Substitutions in a nanobody against a Bilophila YhcH/YjgK/YiaL family protein

The target was a YhcH/YjgK/YiaL family protein from Bilophila: MLVDHIGNWRRYGFGPAWEETMRWLENYAPGGSGSLADLTDGTHPLTDGFVSVATLTSRPLSGSLYECHKRFCDVQMVVEGQEWLFNAATTGLSLDGPFDDQRDVGFFQPAPAEVSRVTLSPGTFALLFPWDAHLPAIAVDGVPAPLRKCVGKIPFESLRLS

The starting nanobody, numbered sequentially along its chain: EVQLVESGGGLVQPGGSLTLSCAASGFTFSGYAMAWYRQAPGKKRELVAGISAGGNTYYDDSVKGRFTISRDNAKNSVYLQMNSLRAEDTAVYYCARLPSWNNYNDVDVWGQGTLVTVSS

Structure prediction before any mutation:
Amino acid sequence: MLVDHIGNWRRYGFGPAWEETMRWLENYAPGGSGSLADLTDGTHPLTDGFVSVATLTSRPLSGSLYECHKRFCDVQMVVEGQEWLFNAATTGLSLDGPFDDQRDVGFFQPAPAEVSRVTLSPGTFALLFPWDAHLPAIAVDGVPAPLRKCVGKIPFESLRLS
Amino acid sequence: EVQLVESGGGLVQPGGSLTLSCAASGFTFSGYAMAWYRQAPGKKRELVAGISAGGNTYYDDSVKGRFTISRDNAKNSVYLQMNSLRAEDTAVYYCARLPSWNNYNDVDVWGQGTLVTVSS
Repeated sequence: MLVDHIGNWRRYGFGPAWEETMRWLENYAPGGSGSLADLTDGTHPLTDGFVSVATLTSRPLSGSLYECHKRFCDVQMVVEGQEWLFNAATTGLSLDGPFDDQRDVGFFQPAPAEVSRVTLSPGTFALLFPWDAHLPAIAVDGVPAPLRKCVGKIPFESLRLS
Repeated sequence: EVQLVESGGGLVQPGGSLTLSCAASGFTFSGYAMAWYRQAPGKKRELVAGISAGGNTYYDDSVKGRFTISRDNAKNSVYLQMNSLRAEDTAVYYCARLPSWNNYNDVDVWGQGTLVTVSS
């Protein structure tokens, strides 16, 4: 998992799909040129991926299951509100039911205690690779609250990793 | 055609029990999380219980300890065992398919519902 401020995304030479996605997201971060009032919920297509915009209420940690993706990497970015995002390596986790290739998602049985937590708020992003099992949209301090977020979907095979 | 068909609703006295069933067809049932919702007259539809593809369960606090959700992947069925029923449990109960376990607001298939009336 890679966590940084949105203004730092150019430090990472991950290729054209990454660049297009991060330029799109940067417009809706603090100081960006985009209007949140004009940003519509739903899917916004890009050349090789897309950005999903959603308005939701953050949820309790209890009862949530870690998820992962194989074809796409996530870029998780909050535009209004805040969330906790939990991360664990997929190594040693067992699937809760089969991986869904059509939806590009798998869920895991409850994970061990060895996890990382980050707070996502406007101006911060998290990049999640296929080996990053994650719990997004978790209520900060256990208090459900309004949340609006973007999830950029970048083909894993498009990322230039050296 | 994707379908969810509920059964087992009816009239029951307070403190009584009912088992609701939901028969699923038209999709790979074992790959989906499933849930029960209910809607009382004049109220919003609310989550009652959920079960992941692998059998992990969730219960609303109002039913915890009284209701049990289960699944039988061989029969493509989800069940809700309702014990110690109260008047406030009176509602139409809906079976639901969840594309994502972690997003209970994202129901992609609803059943038609089955009425449960708890009355003396």

All structures and binding changes here were computed from modelled interfaces, not measured.

1. With Asn102Ser in its CDR3 loop, the binder's hold was predicted to loosen sharply relative to the starting design, the first incumbent. Asn102 had nestled against target Arg59, Ser64 and Leu65, hydrogen-bonding to the Leu65 backbone and, through its own backbone, to Arg59. The mutant could not be placed reliably; serine was perhaps too short for the site.

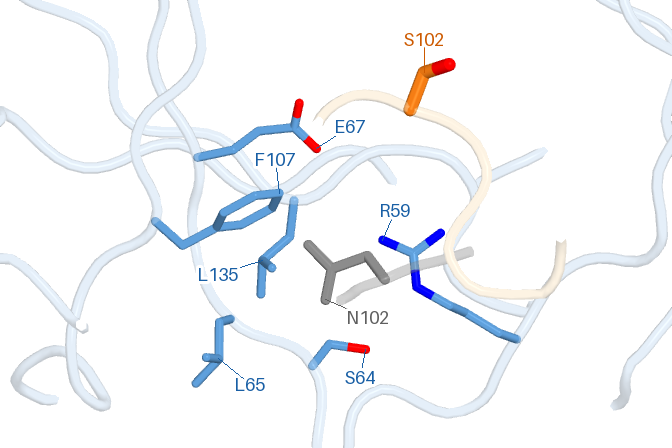
Asn102Ser overlaid on the incumbent's pose near target Arg59, Ser64 and Leu65, with the old side chain gray, the new one orange and target residues blue. Each close-up shows one of several predicted models, with close polar atoms joined by dashes; the text counts only contacts that most of the models share.

2. Were Gly54Arg adopted in CDR2, the target was expected to be held far more weakly. The glycine backbone had hydrogen-bonded to target Asp96. Arginine might seem a natural partner for aspartate, but no convincing binding arrangement emerged, suggesting that room or backbone shape mattered more than charge.

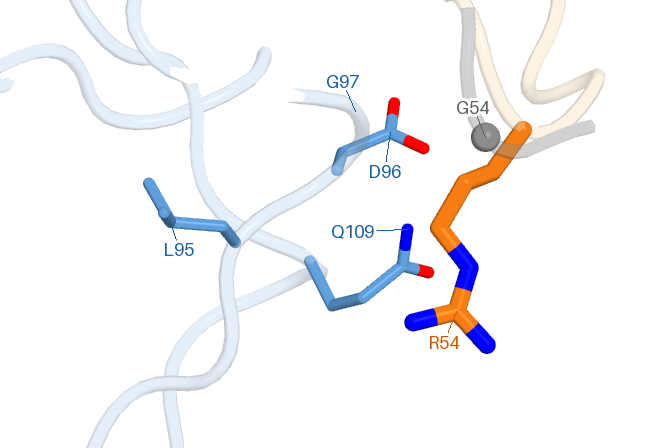
Gly54Arg beside target Leu95, Asp96, Gly97 and Gln109.

3. Ala53Asn in CDR2: a predicted impairment in binding. Ala53 had also used its backbone to bond to target Asp96. The larger, polar asparagine may have disturbed that close approach, although the mutant's placement was too uncertain to tell.

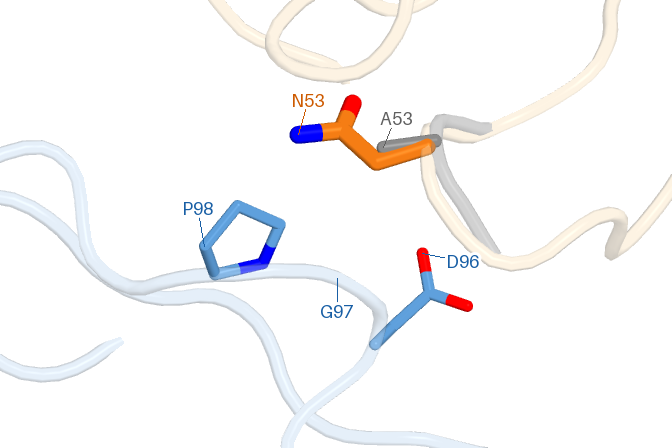
Ala53Asn beside target Asp96, Gly97 and Pro98.

4. Carrying Trp101Tyr in CDR3, the binder was predicted to bind about like the incumbent, which stayed. Tryptophan had rested against target Leu65 and Phe107 and hydrogen-bonded to the Gly63 backbone. Tyrosine kept only the Leu65 contact, and binder Ala53 lost its bond to target Asp96. An aromatic ring against Leu65 may have supplied most of what this position needed.

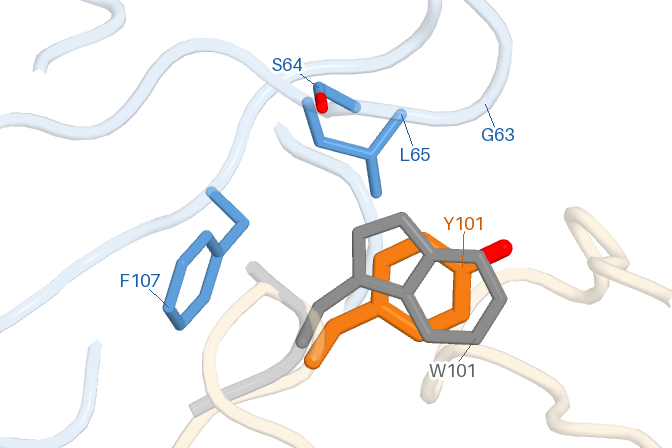
Trp101Tyr with target Gly63, Ser64, Leu65 and Phe107.

5. The Gly55Gln mutant brought no real gain or loss in predicted binding and was not kept. Both residues merely grazed target Asp96, although binder Ala53 again lost its backbone bond there. This CDR2 position apparently had room for a side chain but offered it little to do.

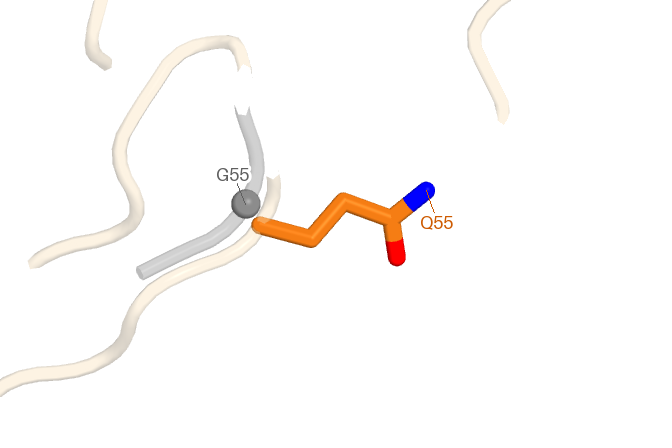
Gly55Gln, with no target residue close enough to be drawn.

6. Provided Gly31Ser was present in CDR1, the binder's modelled hold tightened greatly, and this mutant became the incumbent. Glycine had only brushed target Pro98 and Arg103. Serine sat against target Asp100, hydrogen-bonded to it, and bonded to Arg103 through its backbone. Binder Tyr32 also gained a hydrogen bond to Arg103. A small hydroxyl side chain suits a carboxylate and plausibly steadied the neighbouring loop.

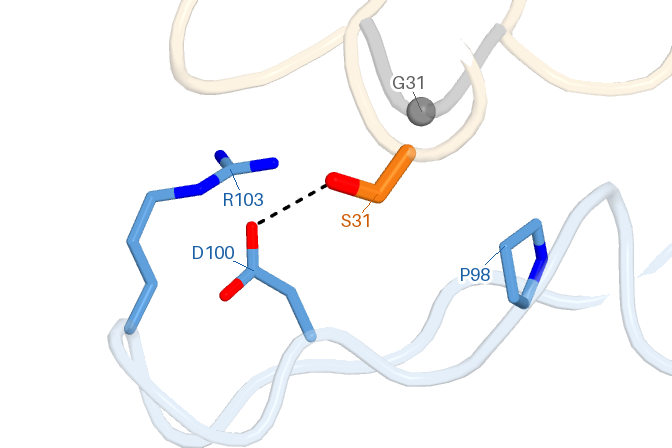
Gly31Ser with target Pro98, Asp100 and Arg103.

7. Had Gly54Thr been added to the new incumbent, the predicted grip would have been far weaker. Glycine's backbone bond to target Asp96 gave way to an uncertain complex. Threonine is much smaller than arginine, so even a modest side chain seemed unwelcome here.

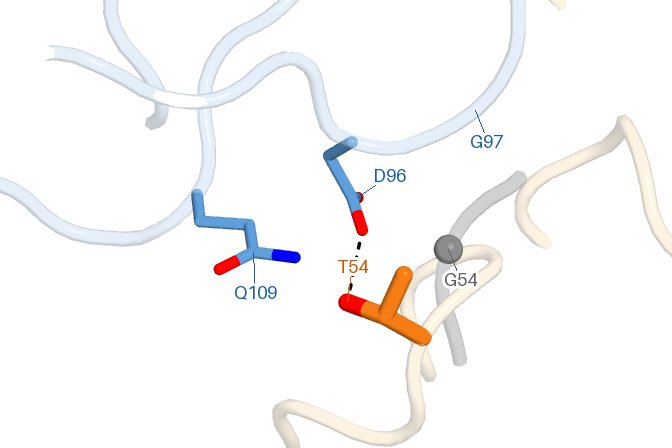
Gly54Thr near target Asp96, Gly97 and Gln109.

8. Ala53Asn, now alongside Ser31: a large predicted impairment. In this incumbent, alanine only skimmed target Asp96 and Gly97, and asparagine added just a glancing contact with Pro98. The losses appeared in CDR1, where Ser31 no longer hydrogen-bonded to target Asp100, nor Tyr32 to target Arg103. Extra bulk in one loop may have shifted another.

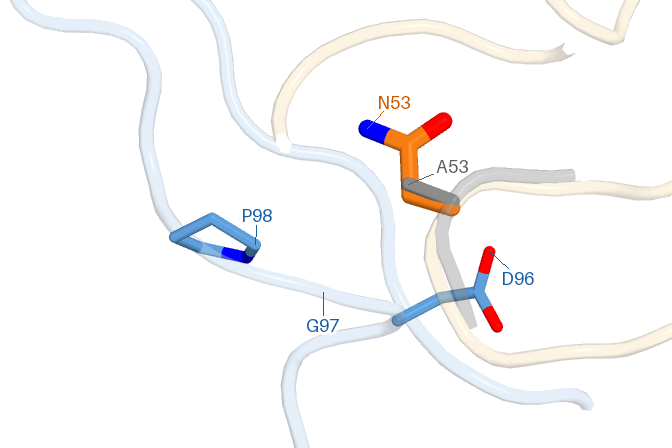
Ala53Asn in the Ser31 design, near target Asp96, Gly97 and Pro98.

9. Carrying Ser100Pro in CDR3, the binder was computed to bind far worse than the incumbent. Serine had made only light contact with target Phe107, yet the mutant had no dependable position on the target. Proline restricts the backbone and removes its amide hydrogen, so placing it directly after binder Pro99 may have distorted the loop.

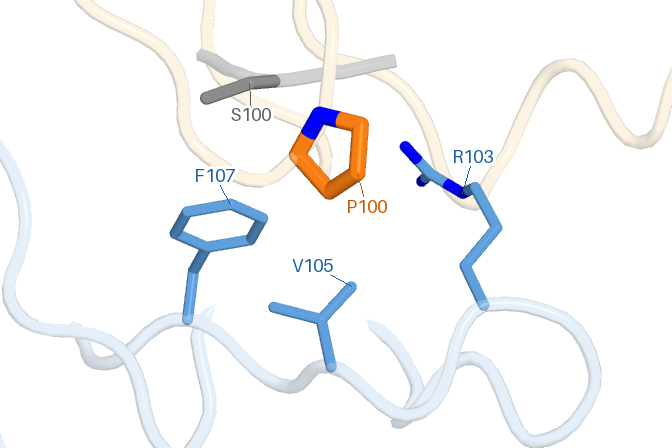
Ser100Pro with target Arg103, Val105 and Phe107.

10. The Gly54Leu mutant was dropped, with far worse predicted binding. Where glycine had offered its backbone to target Asp96, leucine left the complex unresolved. Charged, polar and hydrophobic replacements had now fared alike, pointing to a need for glycine's small size or unusual backbone angles.

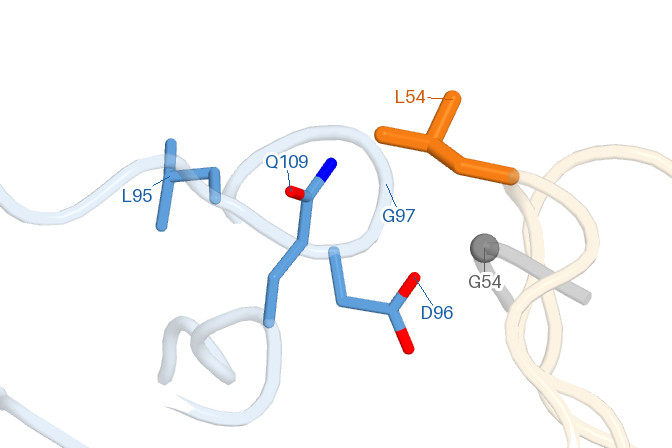
Gly54Leu beside target Leu95, Asp96, Gly97 and Gln109.

11. With Asn102Tyr present, the binder's hold was expected to loosen greatly. Tyrosine lay against target Leu65 but lost asparagine's hydrogen bond to that residue's backbone, along with the contacts to Arg59 and Ser64. Since the smaller serine had also fared badly, the site seemed to favor asparagine's particular length and amide group.

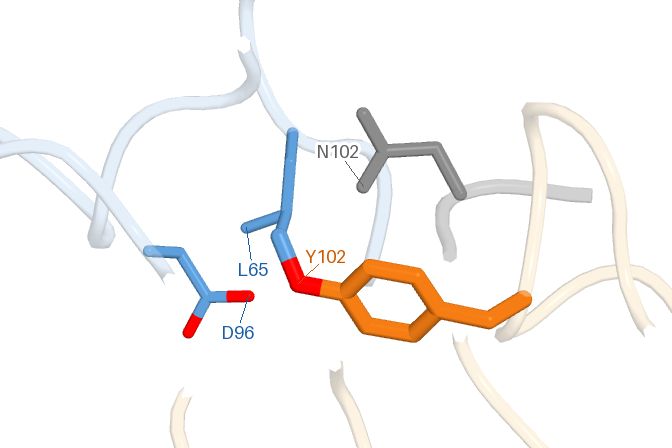
Asn102Tyr with target Leu65 and Asp96, the incumbent overlaid on the mutant's pose.

12. Were Ser52Pro adopted in CDR2, the target was predicted to be held much more weakly. Serine had hydrogen-bonded to target Asp96, whereas proline has no donor to offer and could also bend the loop. Either might explain why no trustworthy complex emerged.

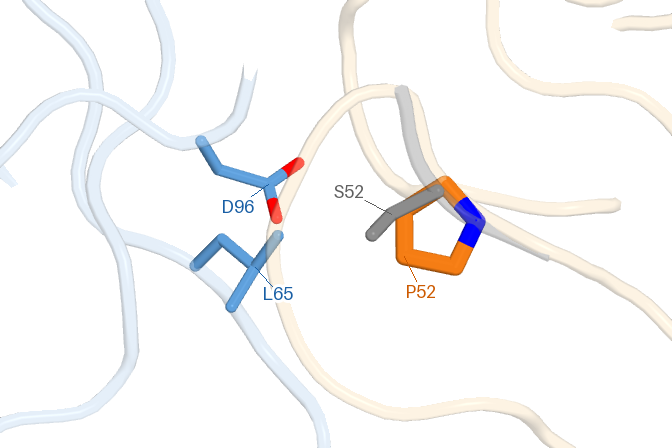
Ser52Pro overlaid on the incumbent's pose, near target Leu65 and Asp96.

13. Ala53Thr at the interface: a severe impairment in computed binding. Threonine turned alanine's faint contact with target Asp96 and Gly97 into a hydrogen bond to the Asp96 backbone, but binder Ser31 lost its bond to target Asp100. As with asparagine, enlarging this residue appeared to come at CDR1's expense.

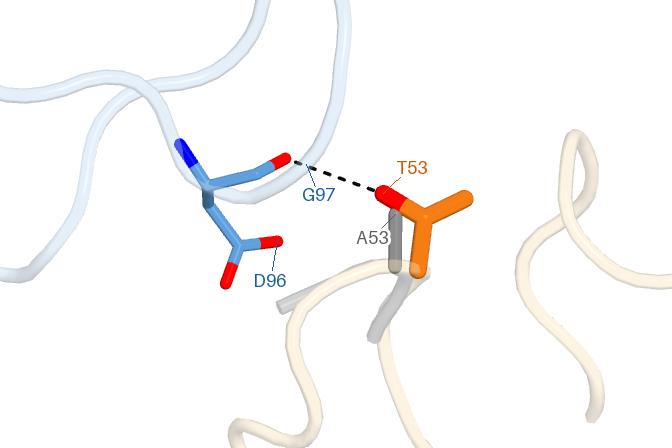
Ala53Thr beside target Asp96 and Gly97.

14. Carrying Tyr104Phe in CDR3, the binder was predicted to bind better than the incumbent and replaced it, keeping Ser31. Neither ring made a lasting contact with the target, and binder Asn102 lost its backbone bond to target Arg59. The contacts did not explain why removing the hydroxyl helped.

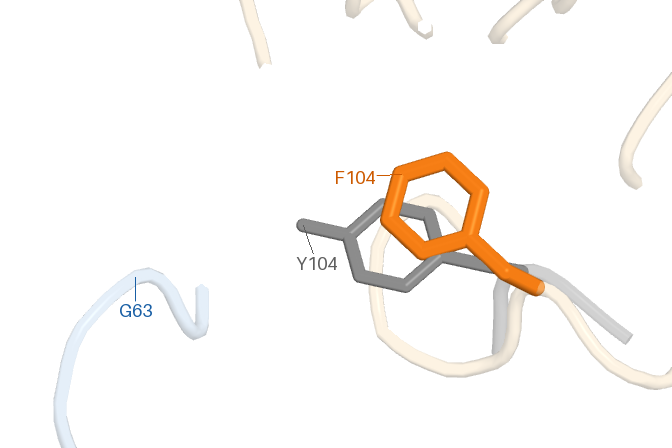
Tyr104Phe with target Gly63.

15. The Ser31Trp mutant was discarded, its predicted binding far below the new incumbent's. Tryptophan leaned on target Pro98 and Asp100 but lacked serine's hydrogen bonds to Asp100 and Arg103. Binder Ser30 also lost its packing against Pro98, and Tyr32 its bond to Arg103. A broad ring seemed a poor exchange for a compact polar fit.

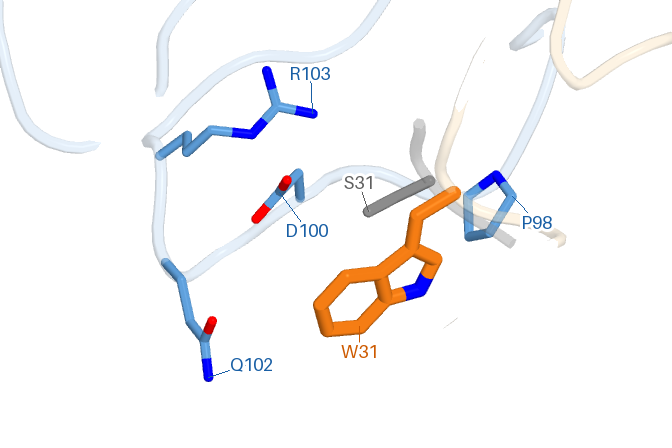
Ser31Trp with target Pro98, Asp100, Gln102 and Arg103.

16. With Pro99Gly present in CDR3, the binder's modelled hold loosened drastically. Glycine kept proline's backbone bond to target Arg103, and binder Asn102 regained its bond to target Arg59. However, binder Ser30 slipped from target Pro98, while Ser31 and Ala53 lost their bonds to target Asp100 and Asp96, respectively. Proline's rigidity may have helped align the other loops.

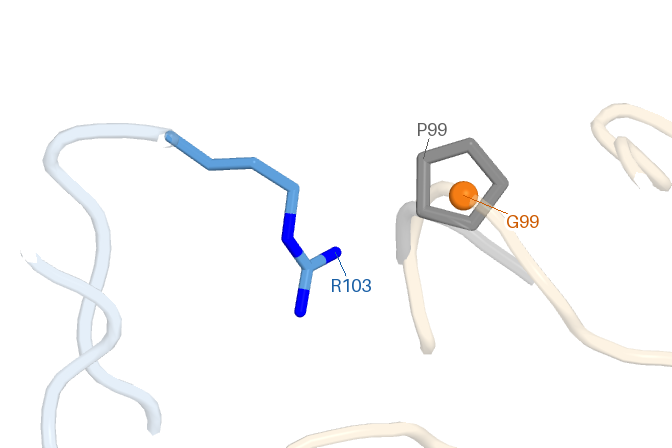
Pro99Gly beside target Arg103.

17. Had Asn56Ser been adopted in CDR2, the expected hold on the target would have been weaker. Asparagine had hydrogen-bonded to target Asp96, which serine scarcely reached, and binder Ala53 lost its backbone bond there too. Serine was probably too short to stand in.

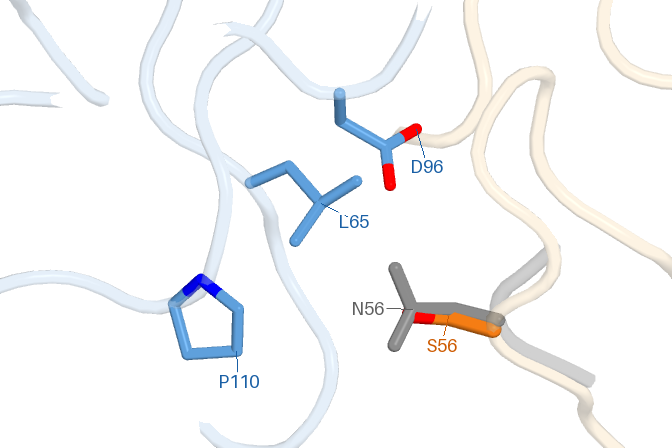
Asn56Ser with target Leu65, Asp96 and Pro110.

The best design combined Gly31Ser and Tyr104Phe, had a confidently modelled interface, and was predicted to bind far better than the start: EVQLVESGGGLVQPGGSLTLSCAASGFTFSSYAMAWYRQAPGKKRELVAGISAGGNTYYDDSVKGRFTISRDNAKNSVYLQMNSLRAEDTAVYYCARLPSWNNFNDVDVWGQGTLVTVSS

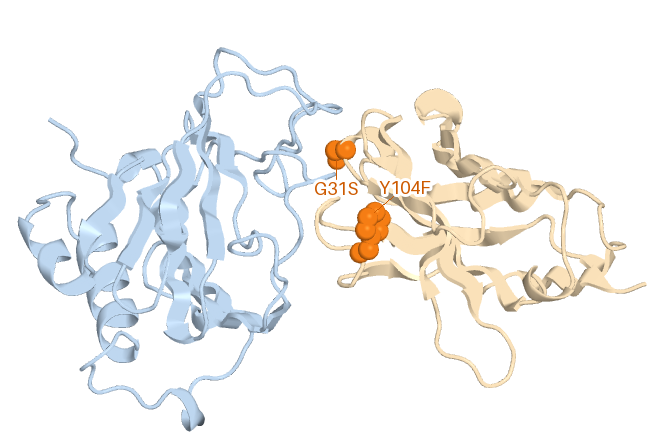
The final complex, with the target pale blue, the binder pale orange, and the Gly31Ser and Tyr104Phe side chains as orange spheres.

Overall, the predictions favored compact hydrogen-bonding groups facing the target's aspartates. In CDR1, that meant Ser31 engaging target Asp100 and Arg103, flanked by Ser30 against target Pro98 and Tyr32 against Arg103. In CDR2, target Asp96 was best met by Ser52, the longer Asn56, and the backbones of a small Ala53 and Gly54, while position 55 tolerated glutamine.

In CDR3, they favored a rigid Pro99 at target Arg103, Ser100 against target Phe107, an aromatic residue at 101 against target Leu65, and Asn102 bonding to the Leu65 backbone. Phenylalanine was preferred to tyrosine at 104, for reasons that remained unclear. On the binder, the predictions argued against added bulk at 53 or 54, tryptophan at 31, proline at 52 or 100, glycine at 99, shortening Asn56 and resizing Asn102. A new local contact was no bargain when it came with the loss of CDR1's hydrogen bonds.